The target was a cupin type-2 domain-containing protein from Bacteroidota.

Target sequence: MNFKDIHTNEKDLETKILFTPNDGKAIAIRLANQAILKEHITTVPAFLICISGETLYEDEQGKSILLKNGDFTSIEPNVKHWLKAISESHLLLLK

Starting minibinder sequence: GNESEEERMEKFERAAEKAIKDFFRKNAEAAKSDPESPEFKRFLRELAKLVIELAKKYGIKFES

The predicted pose of the binder on its target:
């Protein structure tokens, strides 16, 4: 399932794979101001780092973290989570 | 017995917090540069490499 479920604005979500090493992927993500990424589940551990902007990470286990410059969170496998960009954000996803 | 995955993840996260904070401090200009610039792209690549190598040190695997 992709991040295609974004509202009508042209650049609400942009993703770019930086490199695909043998041991995972490093993905650059841009979220437009107020963009919402709907509920998502990953089957492998992932690590999300906020480079700039402010993005709220929440999951079904009650984790609720506002990610700012340099903040990060791990994403637990098989736990529903979602993101809301409080402001235009650039993030790095490692999975 | 051996360290649990939860214990390794905790150690990794503590180490990552310090490493990421240092990296942002040492590369503050690149972190604020134009997202399309080579400087910003290099910042992302080097940060990703740093965190991936740290994860390996603690036995954290992103693929199964």
């Amino acid at each position: 399932m992709n991040f295609k479920d974004i509202h009508t604005n042209e650049k609400d979500l942009e993703t770019k794979i930086l490199f695909t090493p043998n041991d995972g992927k490093a993905i650059a993500i841009r979220l437009a101001n107020q963009a919402i990424l709907k509920e998502h589940i990953t089957t492998v551990p992932a690590f999300l780092i906020c480079i700039s902007g402010e993005t709220l990470y929440e999951d079904e286990q009650g984790k609720s973290i506002l990610l700012k410059n340099g903040d990060f969170t791990s994403i637990e496998p098989n736990v529903k989570h979602w993101l809301k960009a409080i402001s235009e954000s650039h993030l790095l996803l490692l999975k | 017995g051996n360290e649990s995955e939860e214990e390794r993840m905790e150690k990794f996260e503590r180490a990552a917090e310090k490493a990421i904070k240092d990296f942002f401090r040492k590369n503050a200009e690149a972190a604020k540069s134009d997202p399309e610039s080579p400087e910003f792209k290099r910042f992302l690549r080097e940060l990703a490499k740093l965190v991936i190598e740290l994860a390996k040190k603690y036995g954290i695997k992103f693929e199964s």

All structures and outcomes below were computed, and none came from a measurement.

## Mutant 1: E17G

E17G sent computed binding sharply down from the starting design. Binder Glu17, in helix 1, had only grazed target Phe72, but with glycine there the complex could not be modelled with confidence. So light a contact hardly explained the loss. Glycine's flexibility makes it a poor helix former, so it may have unsettled helix 1. The mutation was dropped.

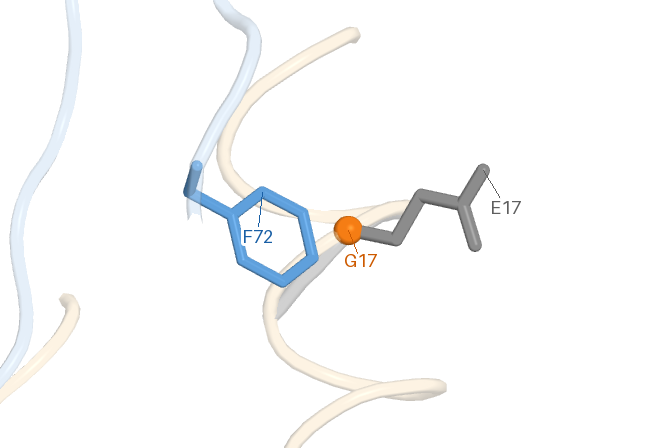
E17G beside target Phe72, with the old side chain in gray, the new one in orange and target residues in blue. Here and below, any dashes link polar atoms that lie close in one sampled model; a bond that most other predictions lack is treated as absent in the text.

## Mutant 2: A48F

With A48F, computed binding went far down. Binder Ala48, in helix 2, had rested its methyl group against target Phe19 and Leu92, and the mutant gave no reliable bound structure. An alanine that already reaches the target often marks a close approach of the two chains, so there was probably no room for an aromatic ring. Alanine was retained.

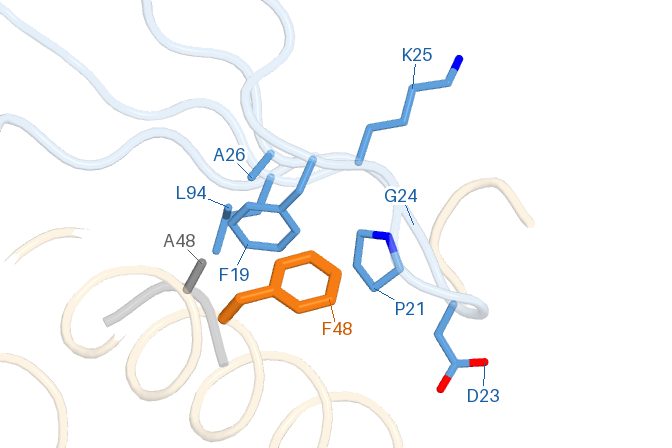
A48F among target residues including Phe19, Pro21, Ala26 and Leu94.

## Mutant 3: I20V

I20V brought a large drop in computed binding. From helix 1, binder Ile20 had reached target Ile49, Gly70 and Phe72, whereas valine held on to Gly70 alone. Valine is only one carbon smaller, but that carbon seemed necessary to reach the hydrophobic side chains on the target's strands. The starting design remained the best so far.

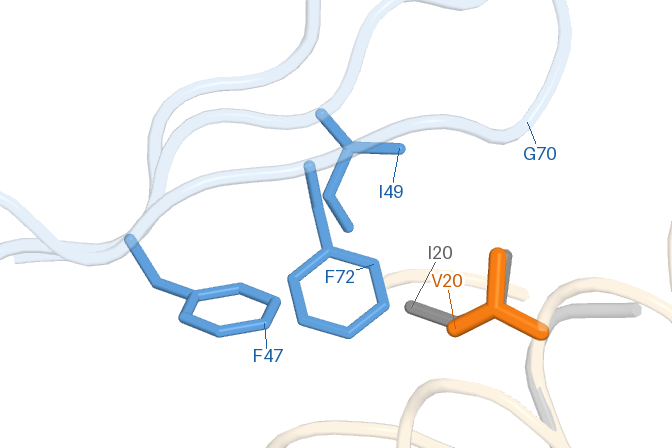
I20V with target Phe47, Ile49, Gly70 and Phe72.

## Mutant 4: R45F

Computed binding held about level with R45F. Binder Arg45, in helix 2, had lain against target Phe19 and donated a hydrogen bond to the backbone of target Leu18. Phenylalanine kept the Phe19 contact but could not form that bond, while binder Lys49 settled against Phe19 too. Nonpolar contact may have made up for the lost bond, or the bond may have mattered little. The mutation was not kept.

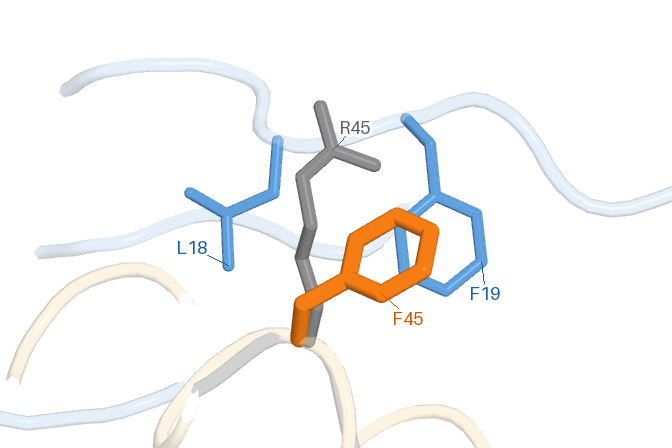
R45F next to target Leu18 and Phe19.

## Mutant 5: A16L

A16L drove computed binding steeply down. Binder Ala16, in helix 1, had sat against the ring of target Phe72, and with leucine the binder's placement became uncertain. As at position 48, a larger hydrophobic residue probably crowded a spot where the helix lay close to the target. Ala16 stayed.

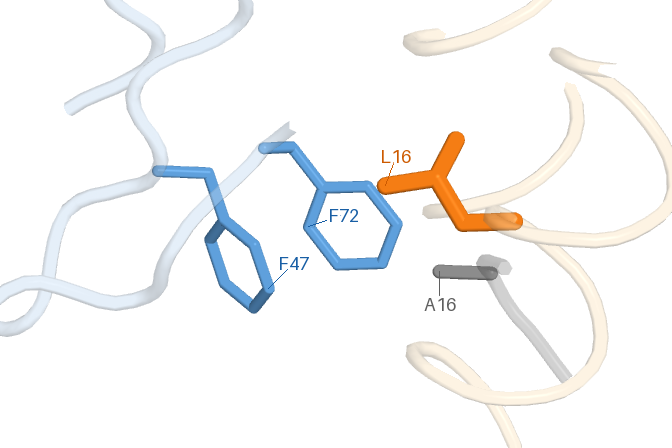
A16L near target Phe47 and Phe72.

## Mutant 6: F12L

Computed binding went a long way down with F12L. Binder Phe12, in helix 1, had met target Phe47 in an aromatic pairing, and no dependable model of the complex emerged once it was replaced. Leucine is hydrophobic too, but it is shorter and has no flat face, which suggested that the ring's size or shape mattered here. The mutation was discarded.

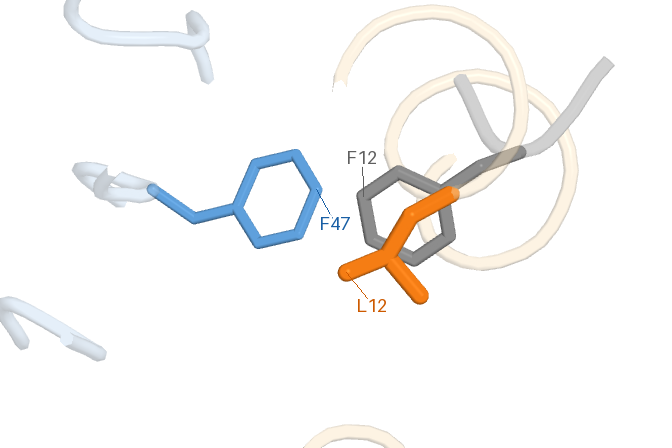
F12L facing target Phe47.

## Mutant 7: E36L

E36L took computed binding down by a wide margin. Neither glutamate nor leucine at this binder loop position touched the target consistently, and the only change noted elsewhere was a new contact between binder Phe62 and target Ala46. The contacts did not explain the result. Possibly the loop was better off with a charged residue facing water, or the negative charge helped at a distance from target Lys16. Glu36 was retained.

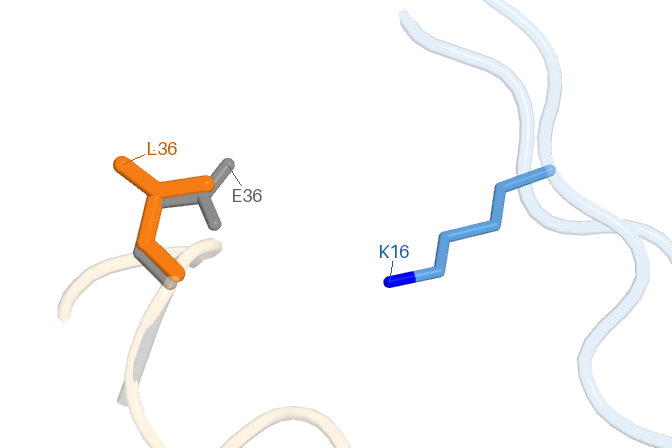
E36L and target Lys16.

## Mutant 8: I20F

For I20F, computed binding went down heavily. In place of the fit of binder Ile20 against target Ile49, Gly70 and Phe72, there was no trustworthy bound arrangement at all. Together with I20V, this pointed to a site with narrow tolerances, where valine was probably too short and phenylalanine too bulky. Isoleucine stayed.

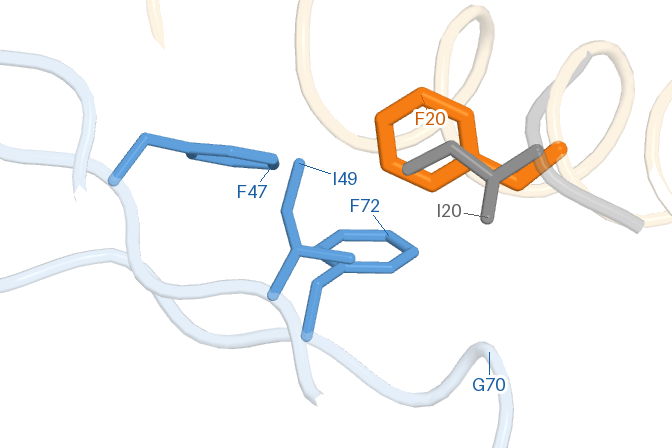
I20F amid target Phe47, Ile49, Gly70 and Phe72.

## Mutant 9: R45M

R45M left computed binding essentially unchanged. Methionine in helix 2 gave up the arginine's hydrogen bond to the target Leu18 backbone and instead made nonpolar contact with both Leu18 and Phe19. Binder Lys49 again leaned on target Phe19. As with R45F, a hydrophobic side chain appeared to be a fair exchange for arginine here, but the mutation was not adopted.

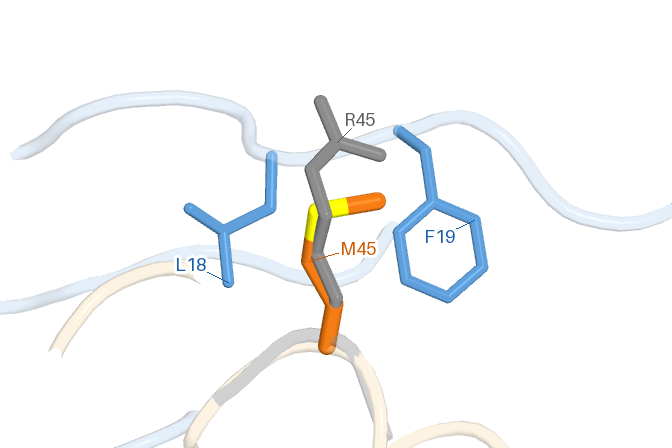
R45M alongside target Leu18 and Phe19.

## Mutant 10: E36D

Computed binding stayed about the same with E36D. Aspartate, like glutamate, formed no lasting contact with the target from this binder loop. Binder Phe62 picked up target Ala46, as it had with E36L, so that contact did not track the outcome. Set against leucine, the result suggested that charge or polarity mattered more than length at position 36. The starting design was still the best so far.

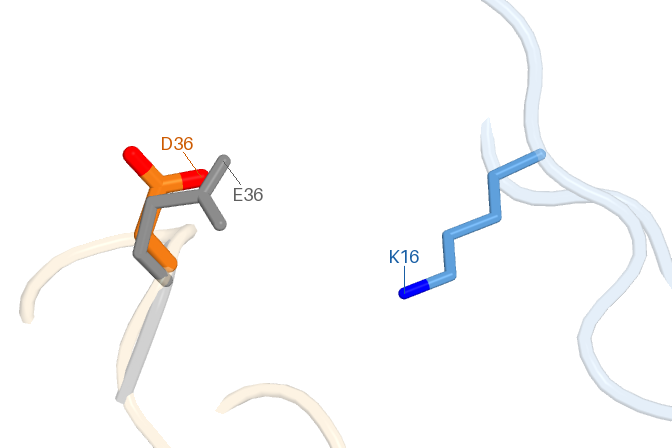
E36D and target Lys16.

## Mutant 11: E63G

E63G moved computed binding up. Binder Glu63, in the C-terminal tail, had only brushed target Asn22, Asp23 and Val44. With glycine, the binder's backbone formed a hydrogen bond with the backbone of target Pro45, and neighbouring binder Phe62 gained target Ala46.

Glycine can adopt backbone angles that other residues avoid, which may have let the tail settle against the target's loop. The mutation also removed a negative charge near target Asp23. The Ala46 contact was unlikely to be the whole reason, since both position 36 mutants had gained it without benefit. E63G was carried forward as the best design so far.

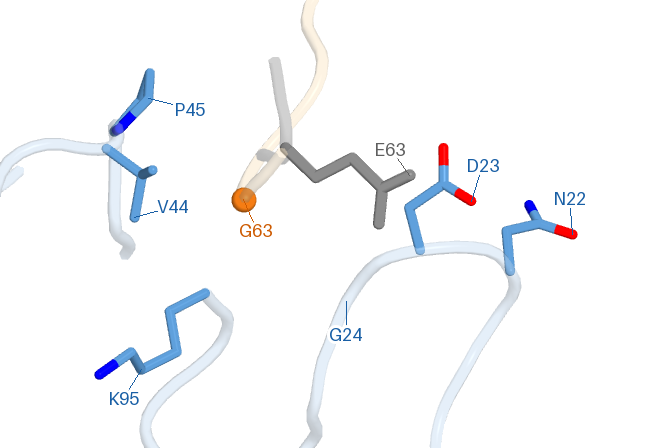
E63G with target residues including Asn22, Asp23, Val44 and Pro45.

## Mutant 12: S64M

Adding S64M made no real difference to computed binding relative to the E63G design. Ser64, the binder's last residue, had skimmed target Asp23, and methionine lay against it more fully. A nonpolar side chain has little to offer a charged aspartate, particularly from a chain end that is likely to be mobile. The mutation was left out.

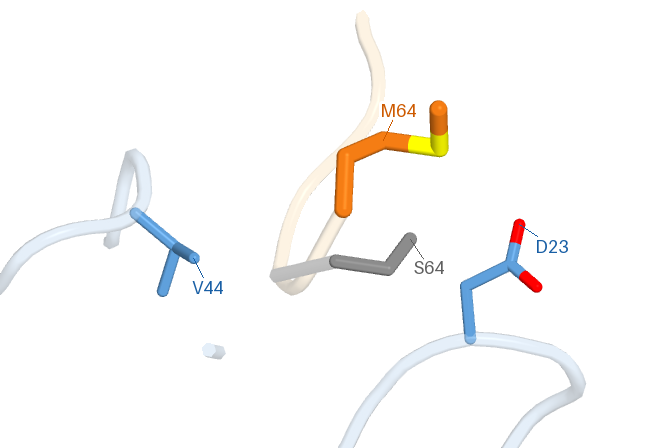
S64M near target Asp23 and Val44.

## Mutant 13: E36D

E36D, this time on top of E63G, again left computed binding about where it was. Neither acidic residue engaged the target persistently from the binder loop. The two appeared interchangeable in both backgrounds, and Glu36 was kept.

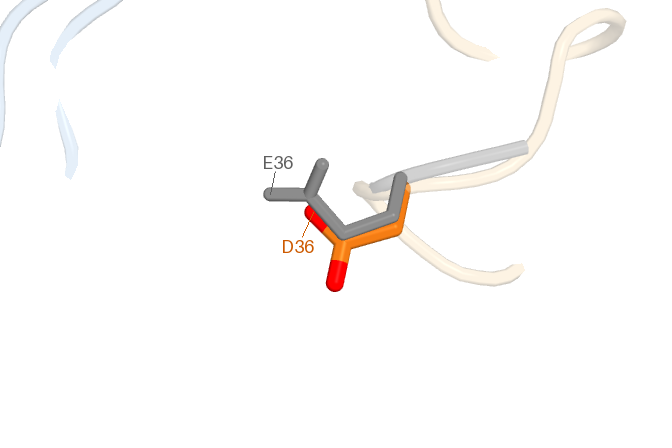
E36D, with no target residue close enough to be drawn.

## Mutant 14: F24L

With F24L, computed binding fell far below that of the best design so far. Binder Phe24, in helix 1, had covered target Ile51, Asn69 and Gly70, while leucine reached only Asn69. The effect spread to helix 2, where binder Phe40 lost target His90 and binder Leu47 lost target Ile49, although binder Ile20 gained a contact with Ile49. The broad ring seemed both to cover its own patch and to help position the two helices. Phe24 stayed.

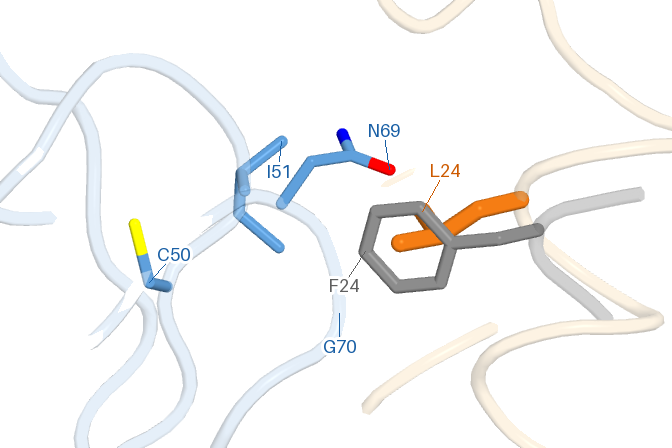
F24L with target Cys50, Ile51, Asn69 and Gly70.

## Mutant 15: K49R

K49R had no appreciable effect on computed binding. Binder Lys49, in helix 2, had been in marginal contact with target Phe19, and arginine lay more closely against the ring. Arginine's flat guanidinium group can stack on aromatic side chains, but that seemed to be worth little at this probably peripheral position. The mutation was not carried forward.

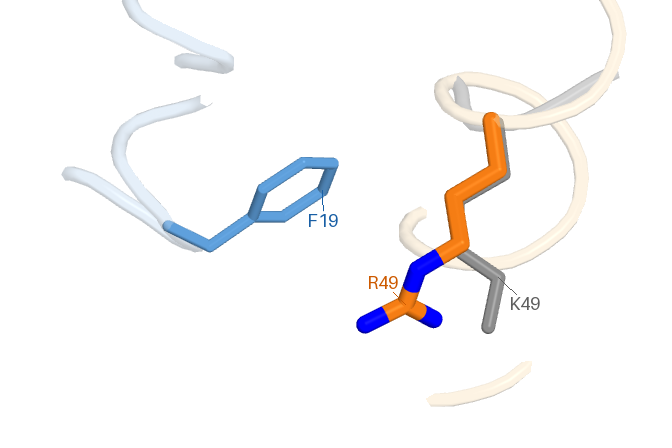
K49R beside target Phe19.

## Mutant 16: S64Q

Computed binding was much the same after S64Q. The binder's terminal serine had touched target Asp23 only lightly, and the longer glutamine made similarly glancing contacts with Asp23 and Val44. With both a polar and a nonpolar replacement proving neutral, position 64 appeared to contribute little. Serine remained.

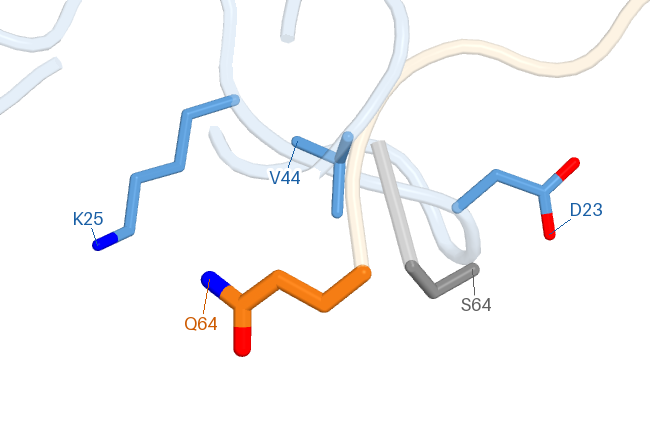
S64Q near target Asp23, Lys25 and Val44.

## Mutant 17: F40T

F40T brought computed binding down. Binder Phe40, in helix 2, had pressed against target Ile51 and His90, and the small, polar threonine kept no regular contact with the target. Farther along the helix, binder Ala48 lost target Leu92, and binder Ile52 lost target Phe19 and Leu94.

Binder Ile20 gained target Phe47, and binder Glu36 formed a salt bridge with target Lys16, but these did not make up the difference. The ring probably anchored one end of helix 2 and kept the rest in register. The E63G design remained the best so far.

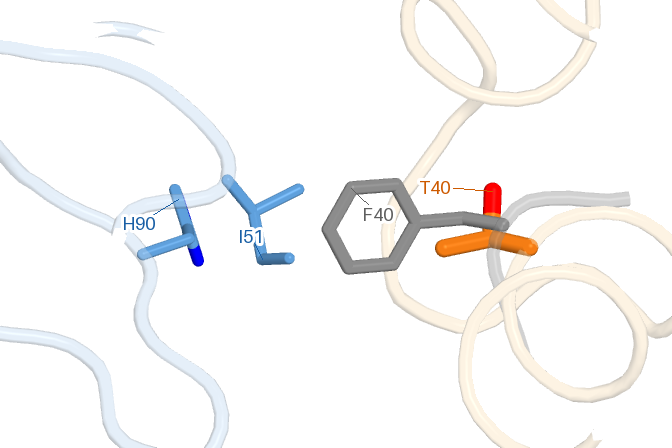
F40T with target Ile51 and His90.

## Mutant 18: K11R

With K11R, computed binding showed no meaningful change. Position 11 lay in binder helix 1, where neither lysine nor arginine stayed in touch with the target. Exchanging one long, positive side chain for another away from the interface would be expected to do little, and the mutation was not kept.

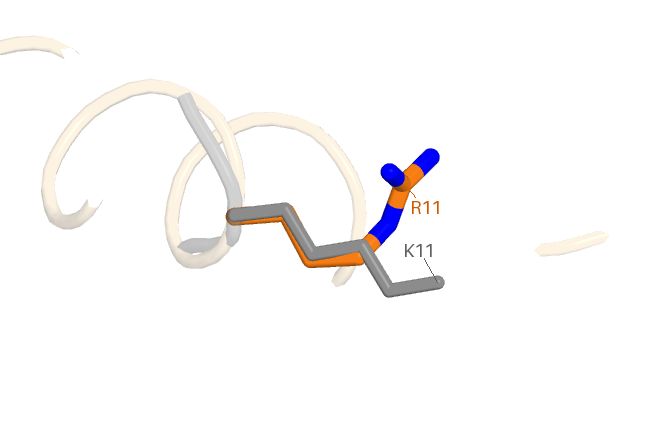
K11R, with no target residue near enough to be shown.

## Mutant 19: R45I

R45I sent computed binding up from the best design so far. In that design, binder Arg45 lay against target Phe19 without its earlier hydrogen bond, whereas isoleucine contacted both Leu18 and Phe19. A compact, branched side chain plausibly suited this hydrophobic stretch of strand.

Methionine had reached the same residues without a gain, so those contacts alone did not explain the result. Isoleucine may have fitted more snugly, or the background may have mattered, since methionine and phenylalanine were tried only without E63G. The mutation was kept.

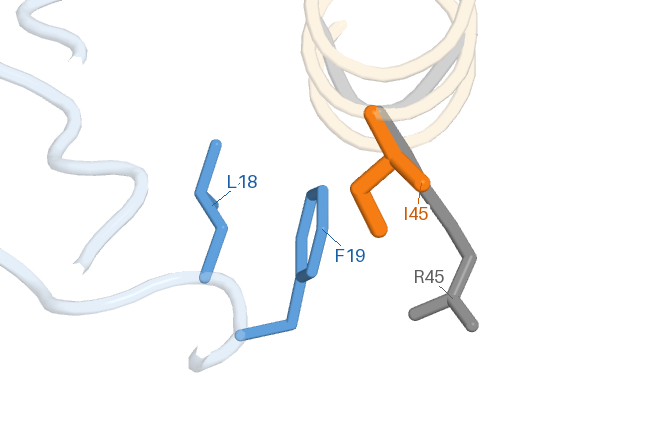
R45I next to target Leu18 and Phe19.

## Overall best design

The best design overall was R45I/E63G. Its computed binding was up on the starting design, and its interface was modelled with confidence.

Final sequence: GNESEEERMEKFERAAEKAIKDFFRKNAEAAKSDPESPEFKRFLIELAKLVIELAKKYGIKFGS

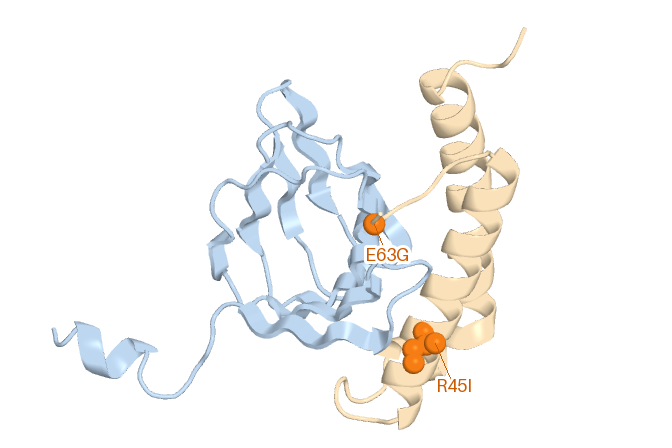
The whole final complex, with the target in pale blue, the binder in pale orange and the side chains that differ from the start as orange spheres.

## What the target wants from a binder

The predictions favored closely fitted hydrophobic side chains from both helices, laid across the target's strands. Aromatic rings were preferred at binder position 12 against target Phe47, at 24 against target Ile51, Asn69 and Gly70, and at 40 against target Ile51 and His90. Binder position 20, by target Gly70 and Phe72, preferred isoleucine to either a smaller or a larger residue. Alanine was favored at binder position 16, against target Phe72, and at 48, against target Phe19 and Leu92.

Binder Phe43, Leu44, Leu47, Val51, Ile52 and Phe62 completed the hydrophobic surface, and binder Glu13 hydrogen-bonded to target Ser74, but none of these was varied. The predicted gains came from isoleucine at binder position 45, over target Leu18 and Phe19, and from glycine at 63, whose backbone bonded to target Pro45. Binder positions 11, 49 and 64 were indifferent to the replacements tried, and 36 accepted either acidic residue.

The predictions argued against shrinking the binder's aromatic anchors, resizing Ile20, putting bulky residues in place of the interface alanines, placing glycine at helical position 17, and exchanging the acidic residue at loop position 36 for leucine.